# Binding the exposed strands of an acyltransferase

A protein surface made of short strands and loops poses an awkward chemical problem. Its backbone groups and charged side chains are comfortable in water, so a binder has to replace whatever hydrogen bonds it displaces while finding greasy patches to cover. Here that surface belongs to an acyltransferase from Campylobacterales, possibly a single domain of it, and the binder is a 64-residue minibinder.

The target: MGEFSHIARNSWLSAFKNTKIEIGTHTRIASNVTMITSNTKSKQDFSKTMERSEGNIMIGDHCWIGVNVYIKEGVTIGNNCIVGANAVVTKNISDNSIVTGVNKIRKKFD

The starting binder: MIRIDSEKVIFFFKDGRKLEVLKSELKNENQISAIPDENGRLTIEFQDGEQLIYLYEDGEYKRQ

The predicted pose of the binder on its target:
Amino acid sequence: MGEFSHIARNSWLSAFKNTKIEIGTHTRIASNVTMITSNTKSKQDFSKTMERSEGNIMIGDHCWIGVNVYIKEGVTIGNNCIVGANAVVTKNISDNSIVTGVNKIRKKFD
Amino acid sequence: MIRIDSEKVIFFFKDGRKLEVLKSELKNENQISAIPDENGRLTIEFQDGEQLIYLYEDGEYKRQ
Repeated sequence: MGEFSHIARNSWLSAFKNTKIEIGTHTRIASNVTMITSNTKSKQDFSKTMERSEGNIMIGDHCWIGVNVYIKEGVTIGNNCIVGANAVVTKNISDNSIVTGVNKIRKKFD
Repeated sequence: MIRIDSEKVIFFFKDGRKLEVLKSELKNENQISAIPDENGRLTIEFQDGEQLIYLYEDGEYKRQ
């Protein structure tokens, strides 16, 4: 029995009908990571509809997903990635990436 | 590799072995941890600390 991926406690991994979550080899998922393959679409009038968006979640090999990370439906994370704690991942991440929280810094007087 | 769909969790091992765990058999199907060891033992732990233990025997994993 060789090495493979670990999923730490309190992570919520929920795949809806006709979708899947795949986690490659040598990938570590830390605590309190959330992966849900379905979500309510934000671009709609909630007084009329509650339409859902669905998509597979795929994480490659040799990744480290930090604590309390959220991964949006339909996201693919490539191989050899690090996702920092508390990140909200809403876009695909190519191989060999480091994802951290977003800092938007603008000069006050430009 | 670990694959999770709406009905089951599938563990794919390095040597080609595979274990399918039906979600209907899990106490809390969405909150699991999975800890393999070097002796062919796989422990699946629920949030409340309850465990399912499998051993590899005769070409398949058998629940203990």

All the structures and outcomes here come from computation, not measurement. Each variant is built on the running best and compared with it, and the changes are always to the binder.

## 1. Is D5L+S6Y likely to make the binder stickier?

No, predicted binding is about the same. Binder loop residues Asp5 and Ser6 only graze the target, whereas Leu5 rests against target Lys20 and Tyr6 against target Phe16 and Lys17. The extra contact brings no evident benefit, and the starting design remains the running best.

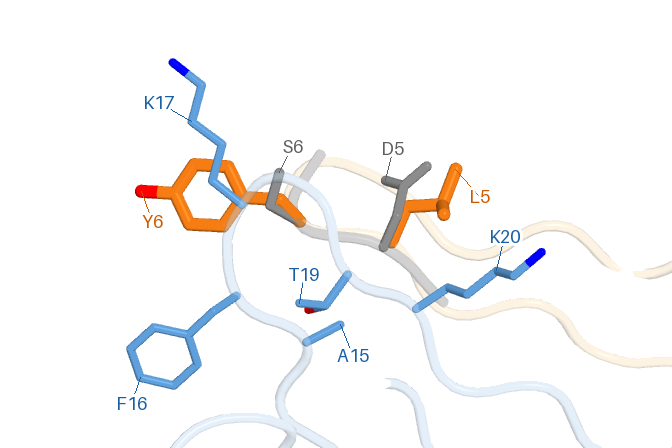
D5L and S6Y near target Phe16, Lys17 and Lys20, with old side chains in gray, new ones in orange and target residues in blue. Only one of the repeated predictions is pictured each time, with dashes for its possible hydrogen bonds; only those that persist from model to model count as bonds in the text.

## 2. Does the model favour Q31D+P36T+D37S?

Yes, strongly, and this becomes the running best. In a binder loop, Gln31 merely leans on target Trp12, while Asp31 hydrogen-bonds to both Trp12 and Ser14. On the binder's fourth strand, Thr36 meets target His6, where Pro36 met Phe4. Next door, Ser37 replaces an idle aspartate, touching target Phe4 and hydrogen-bonding to the backbone of Glu3 and Phe4.

A small, neutral hydroxyl plausibly suits that acidic neighbourhood better than a carboxylate, but the changes arrive together and share the credit.

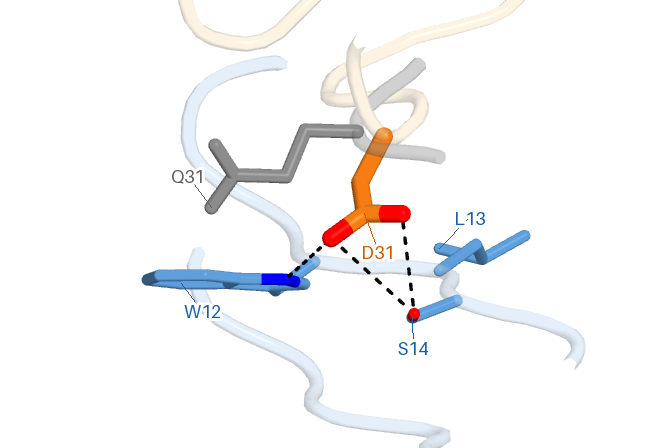
Q31D beside target Trp12, Leu13 and Ser14, with the old binder laid onto the new pose.

## 3. Is predicted binding lower or higher after I2H+A34W+E38S?

Much lower, with no reliable bound arrangement. In the running best, Ile2 on the first strand covers target Phe4 and Ser5 and pairs its backbone with Ile23. Binder Ala34 sits against target Arg9, and Glu38 is peripheral. A polar histidine or a bulky tryptophan could upset those fits, though there are no new contacts to check.

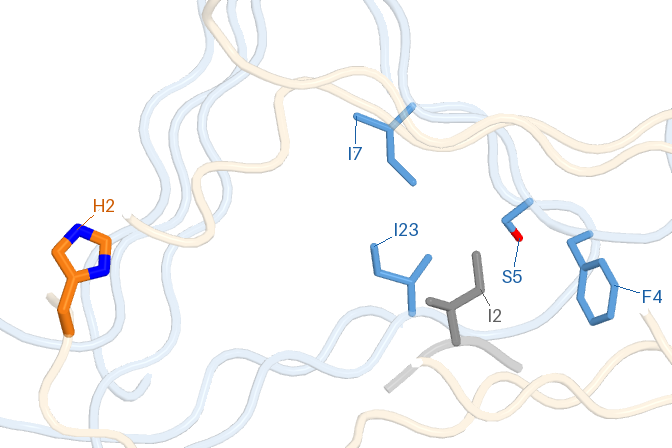
I2H laid onto the earlier design's pose, near target Phe4, Ser5, Ile7 and Ile23.

## 4. Should we expect a better or worse binder from D5E+T36E+S37D?

A far worse one. Binder Glu5 stays marginal, but Glu36 lets go of target His6, and Asp37 loses the serine's hold on the target backbone. The pose shifts, and binder Asp31 loses its hydrogen bonds too. Negative charge near target Glu3 is a likely culprit.

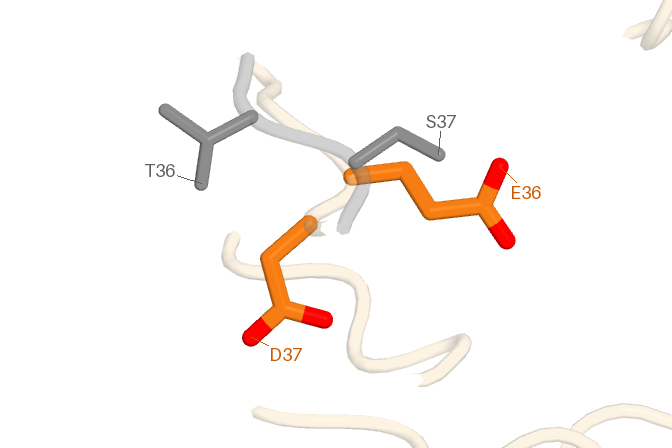
S37D and T36E, with the old binder laid onto the new pose and no target residue near enough to draw.

## 5. Is I4V+S6P+Y61R predicted to be the better binder?

No, it is predicted to be much worse. Binder Val4 keeps its backbone pairing with target Ile21 but, being shorter, no longer reaches Leu13. On the binder's seventh strand, Arg61 loses the tyrosine's hydrogen bond to target Glu3, despite its complementary charge. Binder Pro6 gains contact with target Ala15, Phe16 and Lys17, which apparently cannot compensate.

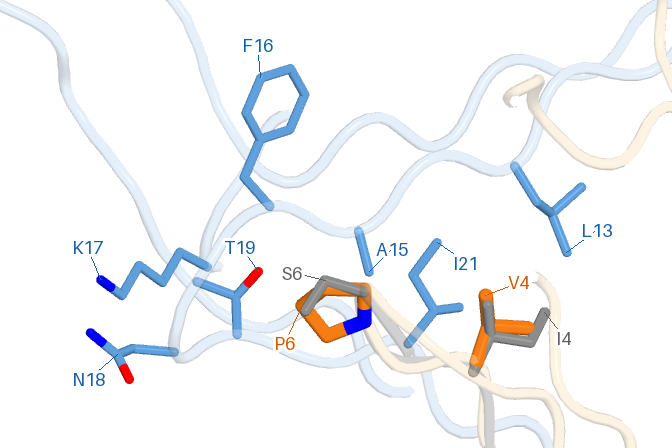
I4V and S6P near target Leu13, Ala15, Phe16, Lys17 and Ile21.

## 6. Is F11M+E38A likely to tighten the grip?

No, it likely loosens it. Phe11, on the binder's second strand, lies against target Phe4, and Met11 does not. Binder Ile2 slips off that ring as well. Since Ala38 gives up only a glancing touch on target Gly2, lost aromatic packing is the more plausible cause.

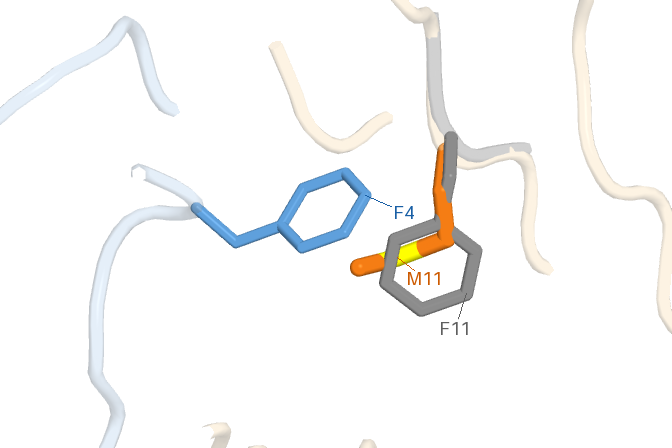
F11M beside target Phe4.

## 7. Does D5E+F13I+D31S help or hinder predicted binding?

Neither, it seems, so the running best stands. Binder Ser31 preserves the hydrogen bonds to target Trp12 and Ser14, suggesting that this position needs a small polar group more than a charge. Binder Ile13 largely withdraws from target Glu3 and Phe4 at no apparent cost, and Glu5 remains on the fringe.

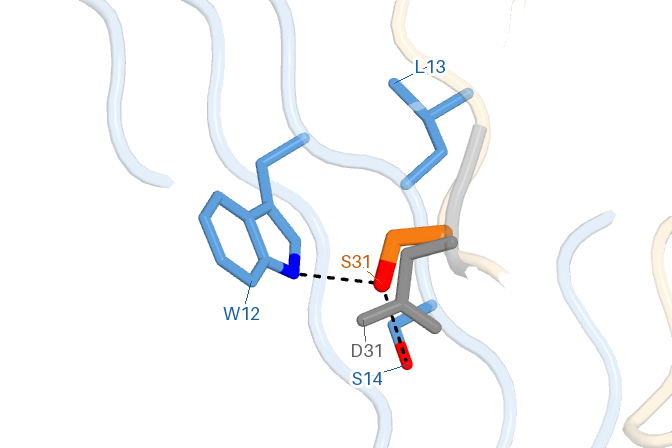
D31S beside target Trp12, Leu13 and Ser14.

## 8. Where does S33P+I35L take predicted binding?

Sharply down. Both positions lie on the binder's fourth strand, where Ser33 pairs with the backbone of target Asn10 and Ser11, and Ile35 pairs with and covers target Ile7. The new residues lose all of this. Proline has no backbone NH to donate, and leucine favours strands less than isoleucine does, so either could loosen the pairing.

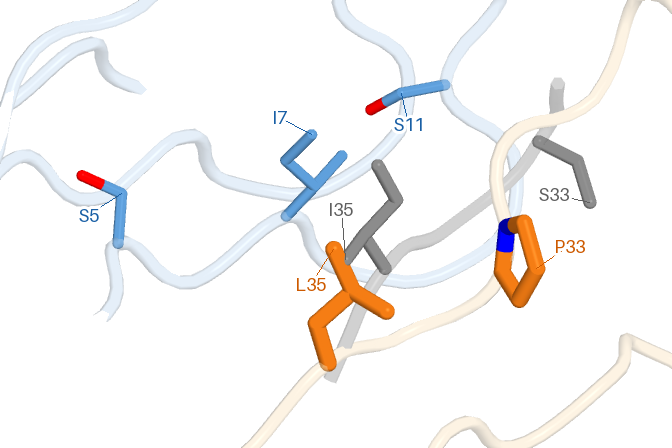
I35L and S33P near target Ser5, Ile7 and Ser11.

## 9. Does D31S+S37L make a better or worse binder in the model?

A much worse one. Binder Ser31 keeps its hydrogen bonds, as in the harmless seventh variant, so suspicion falls on Leu37. With no hydroxyl, it cannot bond to the backbone of target Glu3 and Phe4 as serine does, and it only brushes Phe4 and His6.

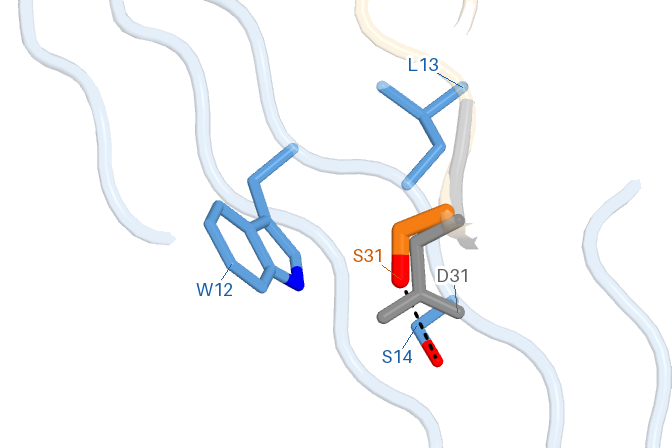
D31S next to target Trp12, Leu13 and Ser14.

## 10. Is R3M+D31G+S33R predicted to beat the running best?

No, it is predicted to be worse. Binder Met3 still lies across target Lys20 and Glu22 but forfeits the salt bridge to Glu22. Binder Gly31 has no side chain to bond with target Trp12 and Ser14, and Arg33 puts positive charge near target Arg9. Any of these could contribute.

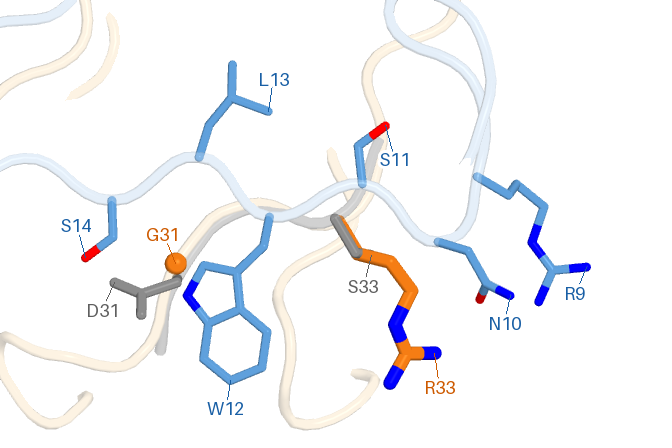
S33R and D31G along the target stretch from Arg9 to Ser14.

## 11. Is I2S+R3V likely to make the binder cling more tightly?

No, it is likely far weaker, and no dependable pose emerges. Binder Ser2 offers little to cover target Phe4, and Val3 cannot form a salt bridge with target Glu22. Together they probably undermine the first strand's hold.

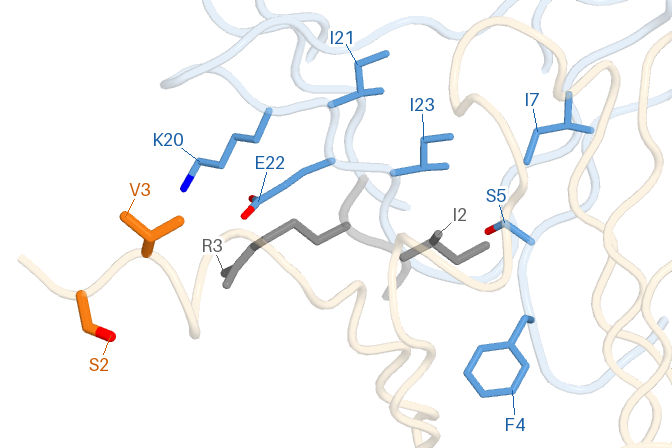
I2S and R3V laid onto the earlier design's pose, near target Phe4, Lys20, Glu22 and Ile23.

## 12. Do the predictions favour D5T+L26A?

They do, and this is the new running best. Binder Thr5 skims target Ala15, Thr19 and Lys20 just as aspartate did, and loop position 26 has no steady target contact before or after. Binder Leu42 newly meets target Phe4, but the contacts at the changed positions don't explain the gain.

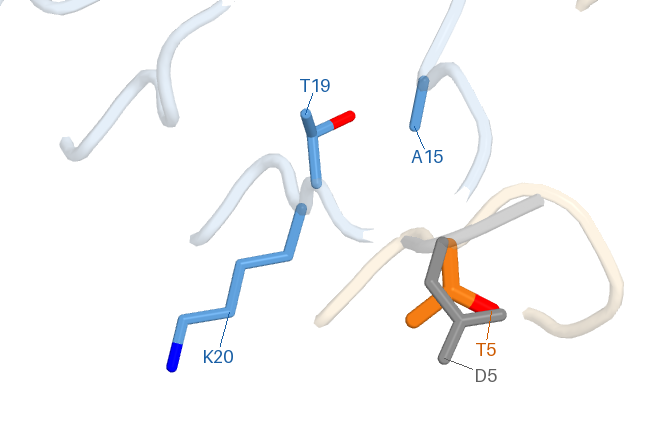
D5T near target Ala15, Thr19 and Lys20.

## 13. Does computed binding rise or fall with I2W+T5Y+E45W?

It falls a long way. Binder Trp2 keeps the backbone pairing with target Ile23 but trades Phe4 and Ser5 for Ile7 and Ile23. Binder Tyr5 reaches target Lys20, while Trp45 replaces a salt bridge to target Arg9 with simple packing. Binder Ser37 and Tyr61 also lose hydrogen bonds around target Glu3, suggesting that the added bulk disturbs the fit.

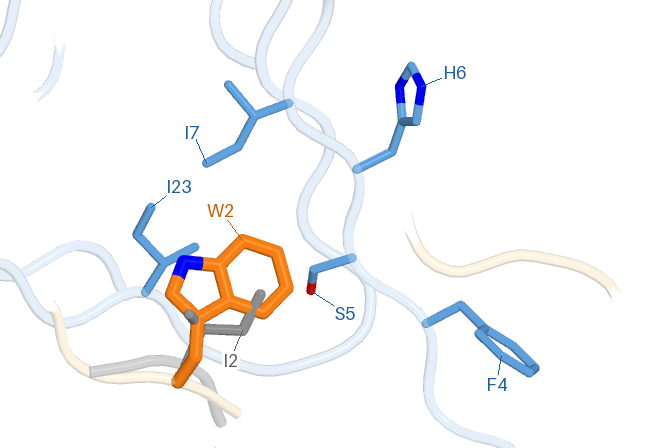
I2W near target Phe4, Ser5, Ile7 and Ile23.

## 14. What kind of binder should we expect from S33N+N39L+L42N?

A worse one. Binder Asn33 still pairs with target Ser11 but now reaches the Asn10 backbone through its side chain, and loop residue Leu39 picks up target Met1. On the fifth strand, polar Asn42 abandons target Phe4, as do binder Ile2, Phe11 and Phe13. Losing that hydrophobic cluster is the likeliest explanation.

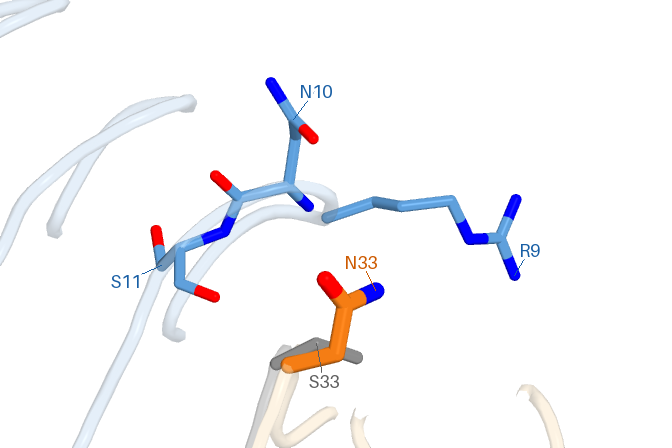
S33N beside target Arg9, Asn10 and Ser11.

## 15. Is F13M+L52F+Y56F the better binder by prediction?

Yes, and it takes over as the running best. Binder Met13 has less contact with target Glu3 and Phe4 than phenylalanine had, and sixth-strand positions 52 and 56 make no steady target contact either way. Elsewhere, binder Tyr61 joins the packing on target Phe4, and the backbone of binder Lys14 bonds to Glu3. The benefit may be indirect, through repacking within the binder.

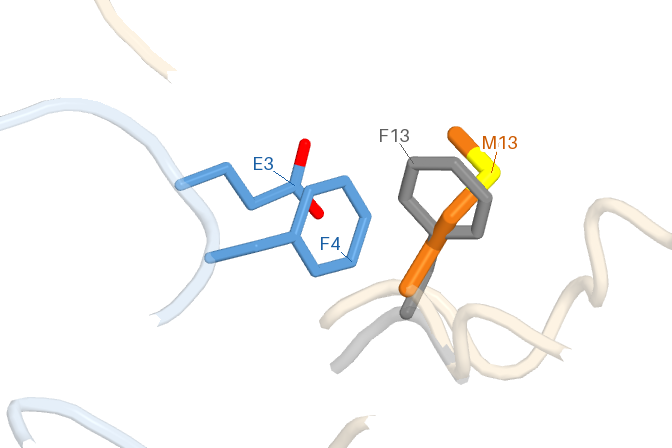
F13M near target Glu3 and Phe4.

## 16. Is T5N+S37L likely to add stickiness?

No, it likely takes some away. Binder Asn5 is as peripheral as threonine. Binder Ser37 by now hydrogen-bonds along target Gly2, Glu3, Phe4 and His6, whereas Leu37 only rests on Gly2. As in the ninth variant, that lost network is the probable cause.

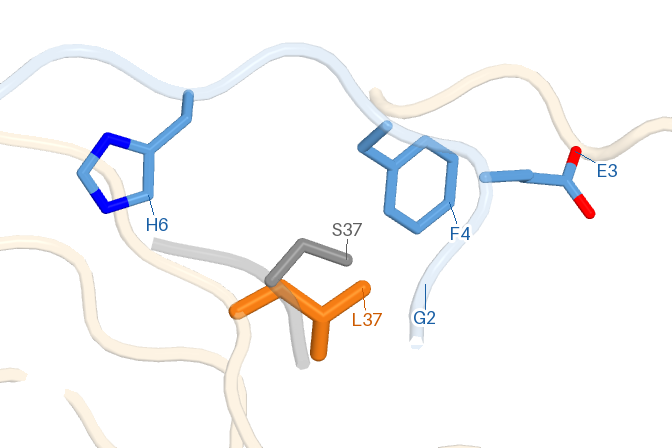
S37L near target Gly2, Glu3, Phe4 and His6.

## 17. Does the model favour or disfavour I2R+F11W+D31I?

It strongly disfavours it, finding no trustworthy pose. Binder Arg2 brings charge and Trp11 brings bulk to positions that had covered target Phe4, while the Ile31 side chain cannot hydrogen-bond to target Trp12 or Ser14. Their separate effects can't be untangled.

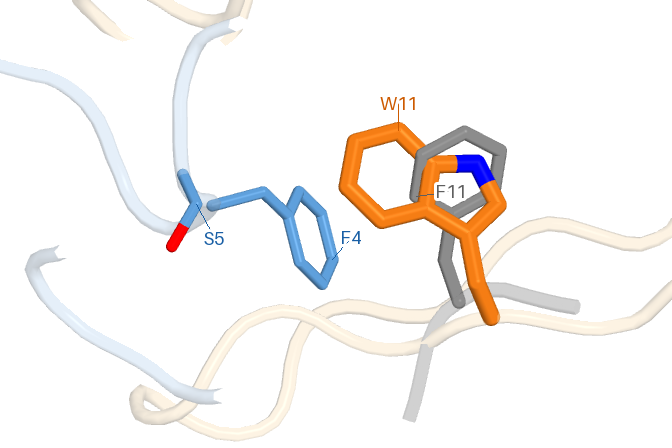
F11W laid onto the earlier design's pose, near target Phe4 and Ser5.

## What this target wants

The best design is the fifteenth variant, which carries Q31D+P36T+D37S, D5T+L26A and F13M+L52F+Y56F. It is predicted to bind far better than the starting design, with a confidently modelled interface.

Its sequence: MIRITSEKVIFFMKDGRKLEVLKSEAKNENDISAITSENGRLTIEFQDGEQFIYLFEDGEYKRQ

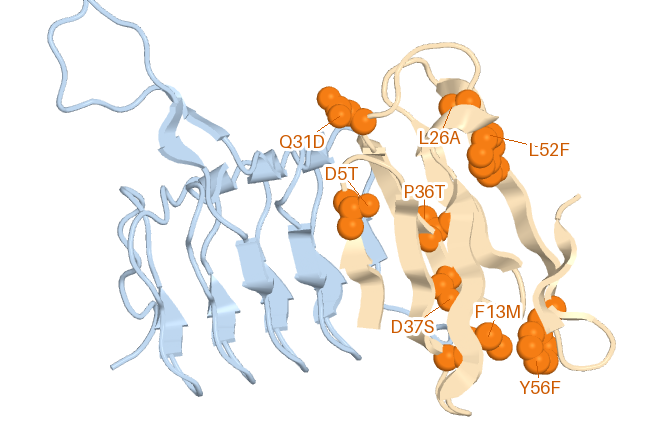
The final complex, with the target in pale blue, the binder in pale orange and side chains that differ from the start as orange spheres.

The predictions favour a binder that pairs backbone with backbone. Binder Ile2 and Ile4 pair with target Ile23 and Ile21, while binder Ile32, Ser33 and Ile35 pair with the target between Ile7 and Leu13. The isoleucines at 4 and 35 also cover target Leu13 and Ile7, and proline is best kept out of position 33.

They also favour a hydrophobic cluster around target Phe4, built from binder Ile2, Phe11, Leu42 and Tyr61. Every variant replacing one of these fares worse, though always alongside other changes.

For polar contacts, the models prefer serine at binder position 37, aspartate or serine at 31, and Arg3 opposite target Glu22. They disfavour variants with acidic residues at 36 and 37, leucine at 37, or no side-chain hydrogen bonding at 31. Extra bulk at binder loop positions 5 and 6 adds contact without any predicted reward.